The target is a cyclic nucleotide-binding domain-containing protein from Chloroflexota, and the binder is a 64-residue minibinder.

Target sequence: MVTIDSLRRVEILIGLTDAQLARVAAISQEKVYNAGEIIVREREPSTEIYIIHSGSTEVQLSGTRVTAETLAAPGPQAIISLGQGQVFGEMALIDRGPRSATVCCKVDGTQVYVLRRDDFIQLCEQDTDIGYKVMHNLAADLSFKLRHSNLSWDSG

Starting binder sequence: SSSEPPSKEEYIEMLKLLAEIAKELGESLSFIMWFFIYMGEKHPEAFREALKILKEAYEEMKKQ

Every structure and every change in binding described here was computed, not measured at the bench.

## Trial 1: Phe35, Ala50 and Gln64

The first variant had tyrosine in place of Phe35, glutamate in place of Ala50 and valine in place of Gln64. Together, the substitutions were predicted to be strongly damaging, so the starting design remained the parent. Phe35, on the binder's second helix, had rested against the target's Ile121, Val134, Met135 and Leu138. Ala50, on the third helix, lay lightly against Met135 and Ala139, and Gln64 only grazed Arg147. The model found no reliable placement for the variant. A plausible reason is polarity: tyrosine's hydroxyl and glutamate's charge both suit greasy surroundings poorly.

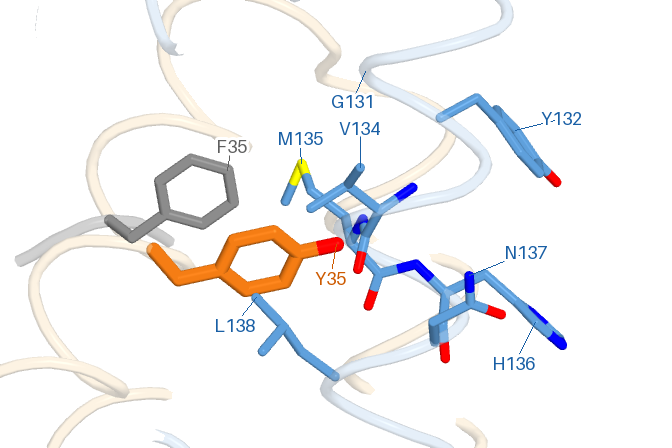
Close-up of tyrosine in place of Phe35, laid onto the earlier design's pose, with the old side chain in gray, the new one in orange and target residues including Val134, Met135 and Leu138 in blue. In every panel, a dashed line is a polar contact in that particular model; the text follows the consensus of the predictions, so the two can differ.

## Trial 2: Phe31 and Phe36

Next came histidine in place of Phe31 and leucine in place of Phe36. Predicted binding was far weaker, and the parent did not change. Both residues sit on the second helix. In the parent, Phe31 covered the target's Met91 and Arg117, while Phe36 lay against Met135 and Leu138. The variant had no dependable pose, so its new contacts cannot be read. Histidine is more polar than phenylalanine, which may have cost hydrophobic contact, but the two substitutions were not tested apart.

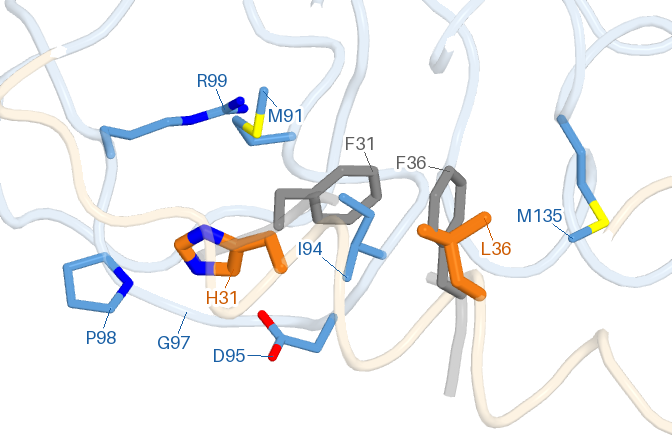
Close-up of histidine in place of Phe31 and leucine in place of Phe36, with target residues including Met91, Arg99 and Met135.

## Trial 3: Leu25, Phe36, Phe47 and Glu56

This variant carried methionine in place of Leu25, glutamate in place of Phe36, glutamine in place of Phe47 and aspartate in place of Glu56. Predicted affinity decreased sharply, and the parent was kept. Leu25, on the first helix, had lain along the target's Lys145 and Leu146. Phe36 and Phe47 both met Met135, with Phe36 also reaching Leu138, and Glu56 made slight contact with Arg147. The complex was again not placed with confidence. Glutamate's charge beside Met135 and Leu138 is one likely problem, though four substitutions share the result.

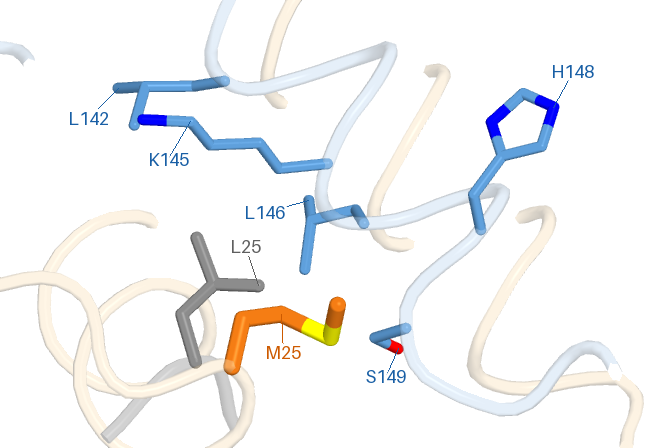
Close-up of methionine in place of Leu25, laid onto the earlier design's pose, with target residues including Leu142, Lys145 and Leu146.

## Trial 4: Gly40 and Met61

Here alanine stood in place of Gly40 and phenylalanine in place of Met61. The pair was predicted to be advantageous, and this variant became the new parent. Residue 40, on the second helix, had no steady target contact before or after. Residue 61, on the third helix, met the target's Leu146 in both designs. Phenylalanine may simply offer that leucine a broader hydrophobic face. Elsewhere, the binder's Lys42 gained a salt bridge with the target's Glu125. The contacts do not show which substitution mattered more.

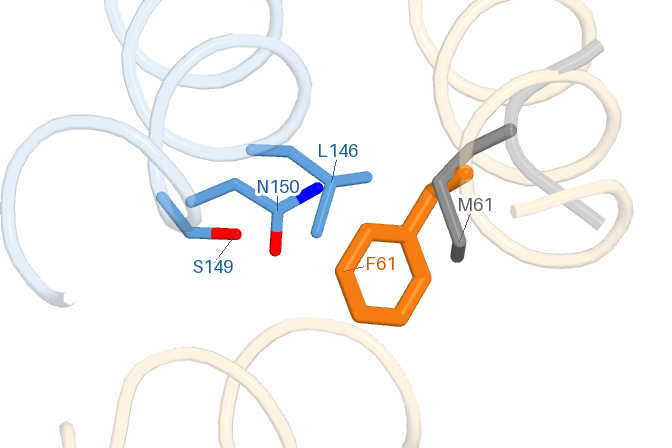
Close-up of phenylalanine in place of Met61, with the target's Leu146, Ser149 and Asn150.

## Trial 5: Phe47, Glu56, Glu60 and Phe61

Four substitutions on the third helix followed: tyrosine in place of Phe47, aspartate in place of Glu56, serine in place of Glu60 and tyrosine in place of Phe61. They were predicted to be severely damaging as a set, and the Trial 4 variant stayed the parent. There, Phe47 touched the target's Met135, Phe61 covered Leu146, and Glu60 formed a salt bridge with Arg147; Glu56 lay only lightly against that arginine. No trustworthy pose emerged for the variant. Uncharged serine cannot form a salt bridge, which may explain part of the loss.

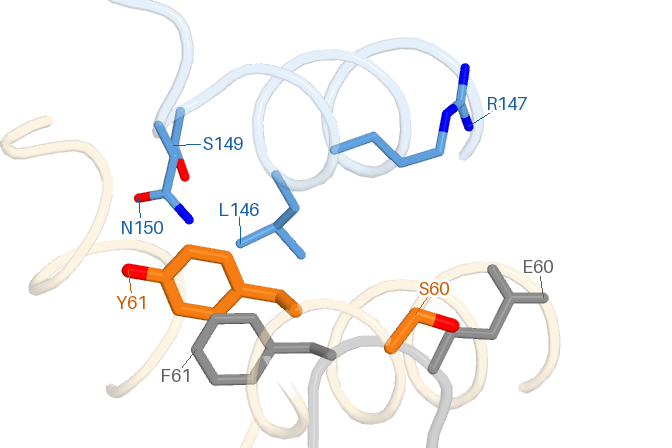
Close-up of tyrosine in place of Phe61 and serine in place of Glu60, with the target's Leu146, Arg147, Ser149 and Asn150.

## Trial 6: Glu27 and Glu56

The next variant had arginine in place of Glu27 and aspartate in place of Glu56. Predicted binding was much weaker, leaving the parent in place. Glu27, in the loop after the first helix, had paired with the target's Arg96. Its arginine replacement instead sat near Lys145, another positive charge. Repulsion there, together with the lost salt bridge, probably accounts for much of the drop. Residue 56 kept the same faint contact with Arg147.

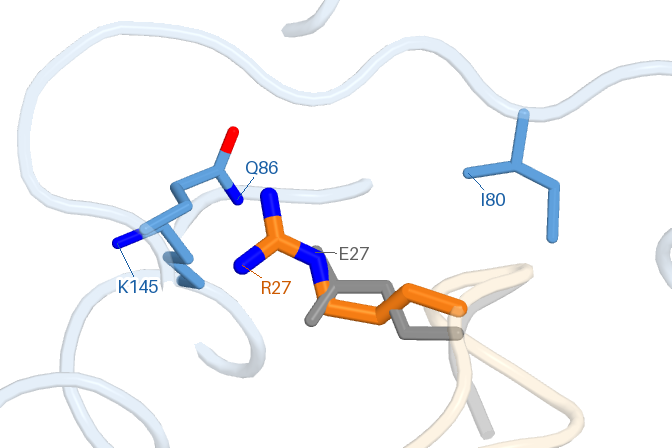
Close-up of arginine in place of Glu27, with the old binder laid onto the new pose and the target's Ile80, Gln86 and Lys145 drawn.

## Trial 7: Glu27, Ser28 and Trp34

This time methionine replaced Glu27, aspartate replaced Ser28 and glutamate replaced Trp34. Predicted affinity increased, and the variant became the parent. Met27 gave up the salt bridge with the target's Arg96 but nestled among Leu93, Ile94, Asp95, Leu142 and Lys145. In the same loop, Asp28 formed a salt bridge with Arg99, where Ser28 had only brushed Arg96. On the second helix, Trp34 had lain against Ile121; Glu34 had no steady contact. The binder's Glu24 and Leu25 also gained backbone hydrogen bonds to Arg96. The gain plausibly came from the loop, where aspartate's charge complements arginine's.

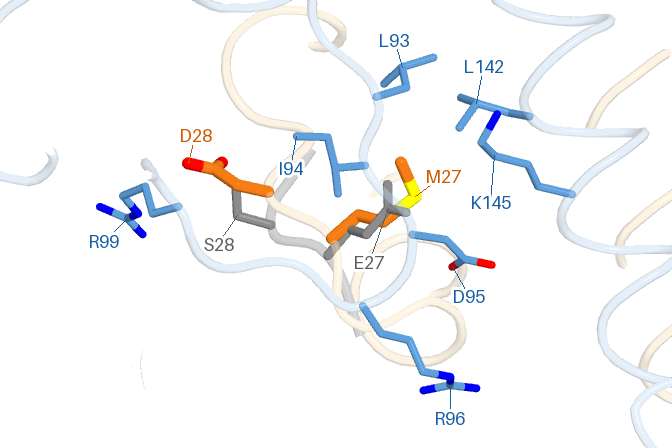
Close-up of methionine in place of Glu27 and aspartate in place of Ser28, with target residues including Leu93, Arg96, Arg99 and Leu142.

## Trial 8: Leu25 and Ala46

Glutamine in place of Leu25 was combined with valine in place of Ala46. The combination was predicted to be highly damaging, and the parent was retained. Gln25 still touched the target's Leu146 but lost Lys145 and the backbone hydrogen bond with Arg96. Val46, on the third helix, kept its neighbors Tyr132 and Met135. Glu24's backbone bond to Arg96 disappeared too, as did Met27's contact with Leu93. Glutamine's polarity may suit this partly hydrophobic site less well than leucine does.

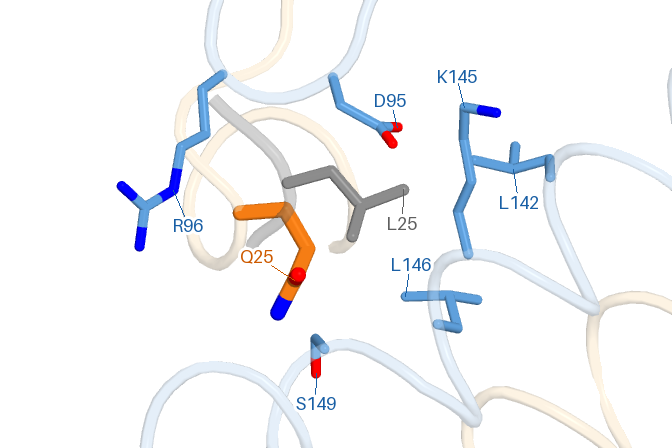
Close-up of glutamine in place of Leu25, with target residues including Arg96, Lys145 and Leu146.

## Trial 9: Gly26, Ala50 and Glu56

This variant placed glutamine at Gly26, arginine at Ala50 and arginine at Glu56. Predicted binding fell steeply, so the parent carried on unchanged. Gly26, in the first loop, had lain close to the target's Arg96 and Gly97. Ala50 sat by Met135 and Ala139, and Glu56 by Arg147, all with light contact. The model could not settle on a pose. Placing Arg56 near Arg147 may have brought like charges together, but the three effects cannot be separated.

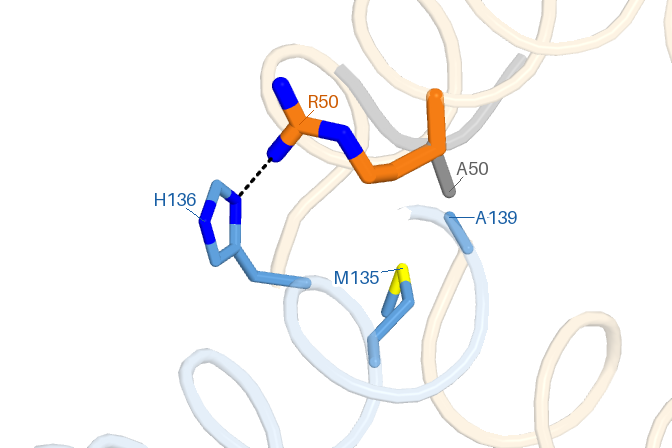
Close-up of arginine in place of Ala50, with the target's Met135, His136 and Ala139.

## Trial 10: Phe31 and Phe36

Leucine in place of Phe31 was tried with valine in place of Phe36. Predicted affinity dropped heavily, and the parent held. Phe31 had reached the target's Met91, Arg117 and Ile121; Leu31 kept Arg117 and met Glu90 but lost the other two. Val36 retained only a slight touch on Met135 and no longer reached Leu138. Both replacements are hydrophobic, so their smaller size is the likelier reason. The backbone hydrogen bonds to Arg96 were lost as well.

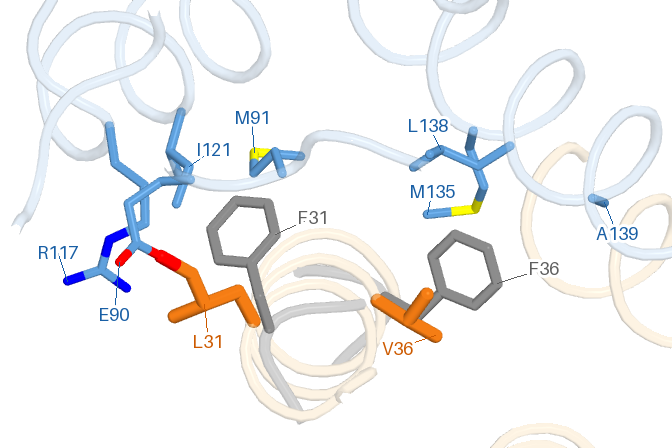
Close-up of leucine in place of Phe31 and valine in place of Phe36, with target residues including Met91, Arg117, Met135 and Leu138.

## Trial 11: Asp28, Ile32, Tyr38 and Gln64

The next set put tryptophan in place of Asp28, aspartate in place of Ile32, methionine in place of Tyr38 and histidine in place of Gln64. It was predicted to be damaging, though less drastically than many others, and was not carried forward. The binder shifted on the target. Trp28 left Arg99 for Val59, Leu61, Ile80 and Ala101, while Asp32 lost Leu93 and kept only faint contact with Leu138 and Leu142. Met38 added Met91 and Leu93 to Ile121, and His64 weakened its hold on Asn150. A charged aspartate among leucines is a probable liability.

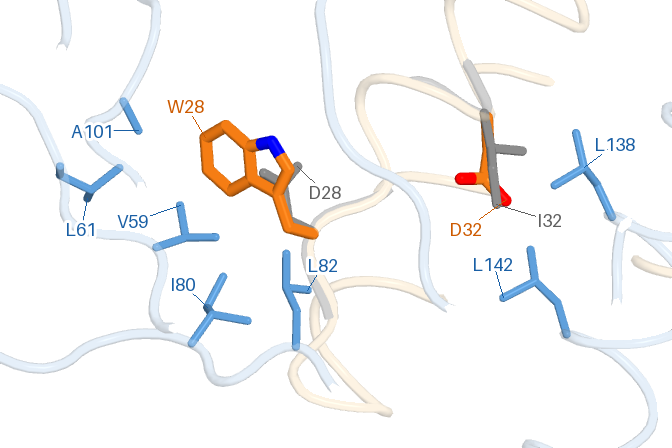
Close-up of tryptophan in place of Asp28 and aspartate in place of Ile32, with the old binder laid onto the new pose and target residues including Val59, Leu61, Leu138 and Leu142.

## Trial 12: Asp28, Glu49 and Ala50

Serine in place of Asp28, arginine in place of Glu49 and isoleucine in place of Ala50 made up this variant. The predicted loss was large, and the parent stood. Asp28 had a salt bridge with the target's Arg99, which uncharged serine could not replace. Glu49, on the third helix, sat near Tyr132 and His136, and Ala50 near Met135 and Ala139. With no reliable pose, the contacts cannot divide the blame.

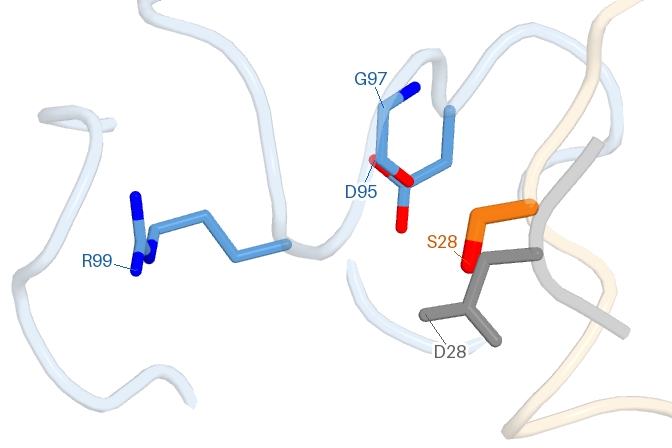
Close-up of serine in place of Asp28, with the target's Asp95, Gly97 and Arg99.

## Trial 13: Asp28, Glu49 and Phe61

Serine again replaced Asp28 and arginine again replaced Glu49, now with methionine in place of Phe61. Predicted binding was weaker, by a moderate margin, and the parent remained. Ser28 had only a trace of contact with the target's Arg99. Arg49 gained a hydrogen bond and packing with Tyr132, while Met61 kept Leu146 but lost Asn150. Losing the charge pairing at Arg99 may have outweighed the gain at Tyr132. The backbone bonds from Glu24 and Leu25 to Arg96 also vanished.

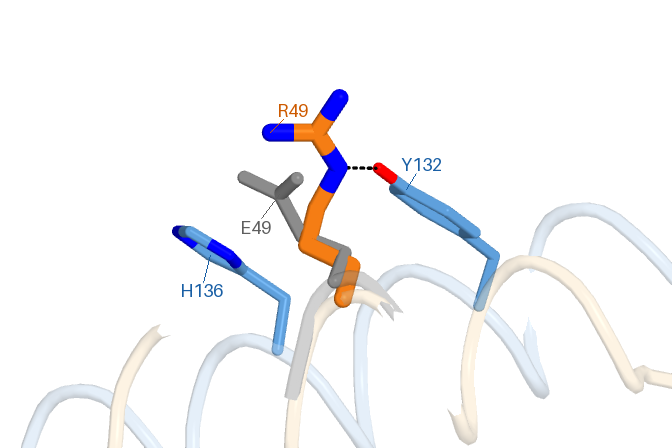
Close-up of arginine in place of Glu49, with the target's Tyr132 and His136.

## Trial 14: Phe35, Tyr38, Met39 and His43

This variant had leucine in place of Phe35, arginine in place of Tyr38, asparagine in place of Met39 and asparagine in place of His43. The set was predicted to be advantageous, and it became the parent. Leu35 kept the target's Val134, Met135 and Leu138 and added Phe120 and Ile121. Arg38 stayed against Ile121 and formed salt bridges with Asp118 and Glu125, a natural match of opposite charges that may underlie the gain. Asn39 lost Ile121 and Met135 but made a hydrogen bond to Glu125's backbone. Asn43 kept His43's bond to Thr128's backbone, though not the one to Cys124. Glu34 now paired with Arg117, despite lying near Asp118. The backbone bonds to Arg96 were lost, so they were not essential to the predicted improvement.

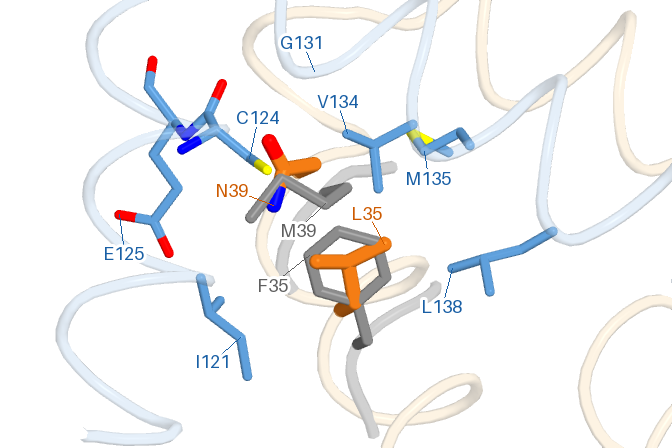
Close-up of leucine in place of Phe35 and asparagine in place of Met39, with target residues including Ile121, Glu125, Met135 and Leu138.

## Trial 15: Glu24, Phe36, Asn39 and Ala46

Lysine in place of Glu24, leucine in place of Phe36, glutamate in place of Asn39 and phenylalanine in place of Ala46 were tested together. They were predicted to be very damaging, and the Trial 14 variant stayed the parent. Glu24 had lain lightly by the target's Leu146, Phe36 against Met135 and Leu138, and Ala46 against Tyr132 and Met135. Asn39 had contacted Cys124 and Glu125. The variant's pose was unreliable. Glutamate at position 39 would bring a negative charge towards Glu125, a possible source of repulsion.

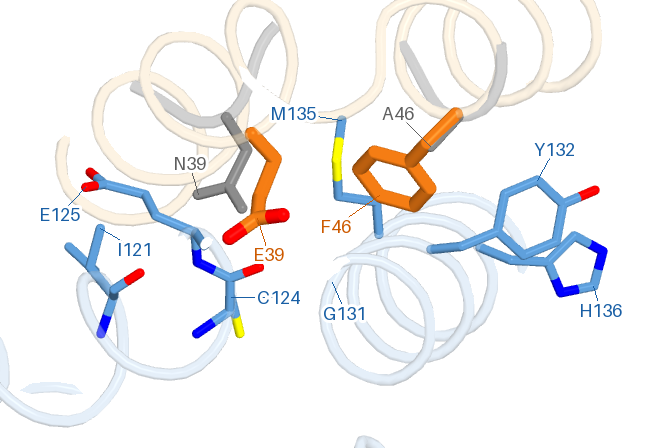
Close-up of glutamate in place of Asn39 and phenylalanine in place of Ala46, laid onto the earlier design's pose, with target residues including Cys124, Glu125, Tyr132 and Met135.

## Trial 16: Phe31, Phe36 and Ala46

The last variant combined tyrosine in place of Phe31, lysine in place of Phe36 and valine in place of Ala46. Predicted affinity decreased greatly, and the parent was not replaced. Phe31 had been surrounded by the target's Ile49, Met91, Arg117, Phe120 and Ile121. Phe36 had met Met135 and Leu138, and Ala46 had touched Tyr132 and Met135. No confident placement survived. Lysine's charge is a poor match for the hydrophobic pair facing position 36, which probably contributed.

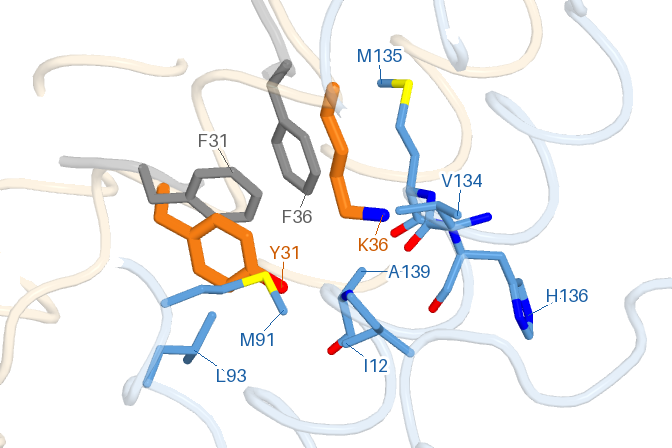
Close-up of tyrosine in place of Phe31 and lysine in place of Phe36, laid onto the earlier design's pose, with target residues including Met91, Leu93, Met135 and Ala139.

## The final design

The Trial 14 variant was the best overall, with predicted binding far stronger than the starting design's.

Final binder sequence: SSSEPPSKEEYIEMLKLLAEIAKELGMDLSFIMELFIRNAEKNPEAFREALKILKEAYEEFKKQ

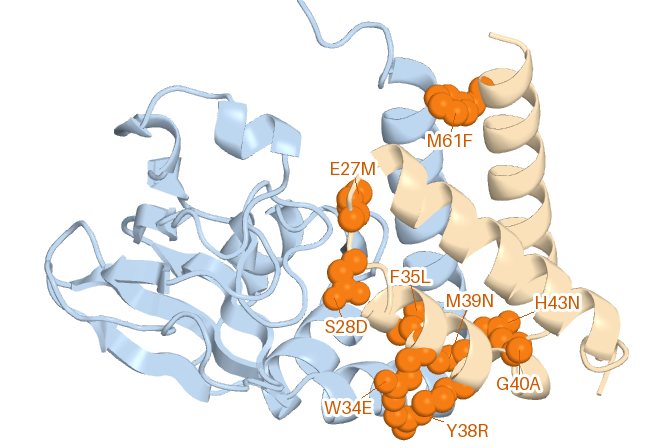
The whole final complex, with the target in pale blue, the binder in pale orange and the side chains that differ from the start shown as orange spheres.

## What this target wants from a binder

The predictions favor a hydrophobic center on the binder's second helix. Phe31, Ile32, Leu35 and Phe36 cover a target surface that includes Leu93, Ile121, Met135 and Leu138. Every variant that changed Phe31 or Phe36 lost heavily, whether the replacement was smaller, more polar or charged, though always in combination. Position 35 is more flexible: leucine appeared in a winning set, tyrosine in a losing one.

Around that center, charge should match the target. Arg38 suits Asp118 and Glu125, Asp28 suits Arg99, and Glu60 suits Arg147. Asn39 and Asn43 supply hydrogen bonds to the target's backbone. In the first loop, Met27 looks preferable to arginine, which came close to Lys145.

Leu25 and Phe61 are best kept hydrophobic against Leu146. Small alanines at 46 and 50 also look worth keeping, since no set that enlarged either one was predicted to help. The main things to avoid are charges facing Met135 and Leu138, and like charges facing each other. Because most substitutions were tested in groups, these are leanings rather than rules for single residues.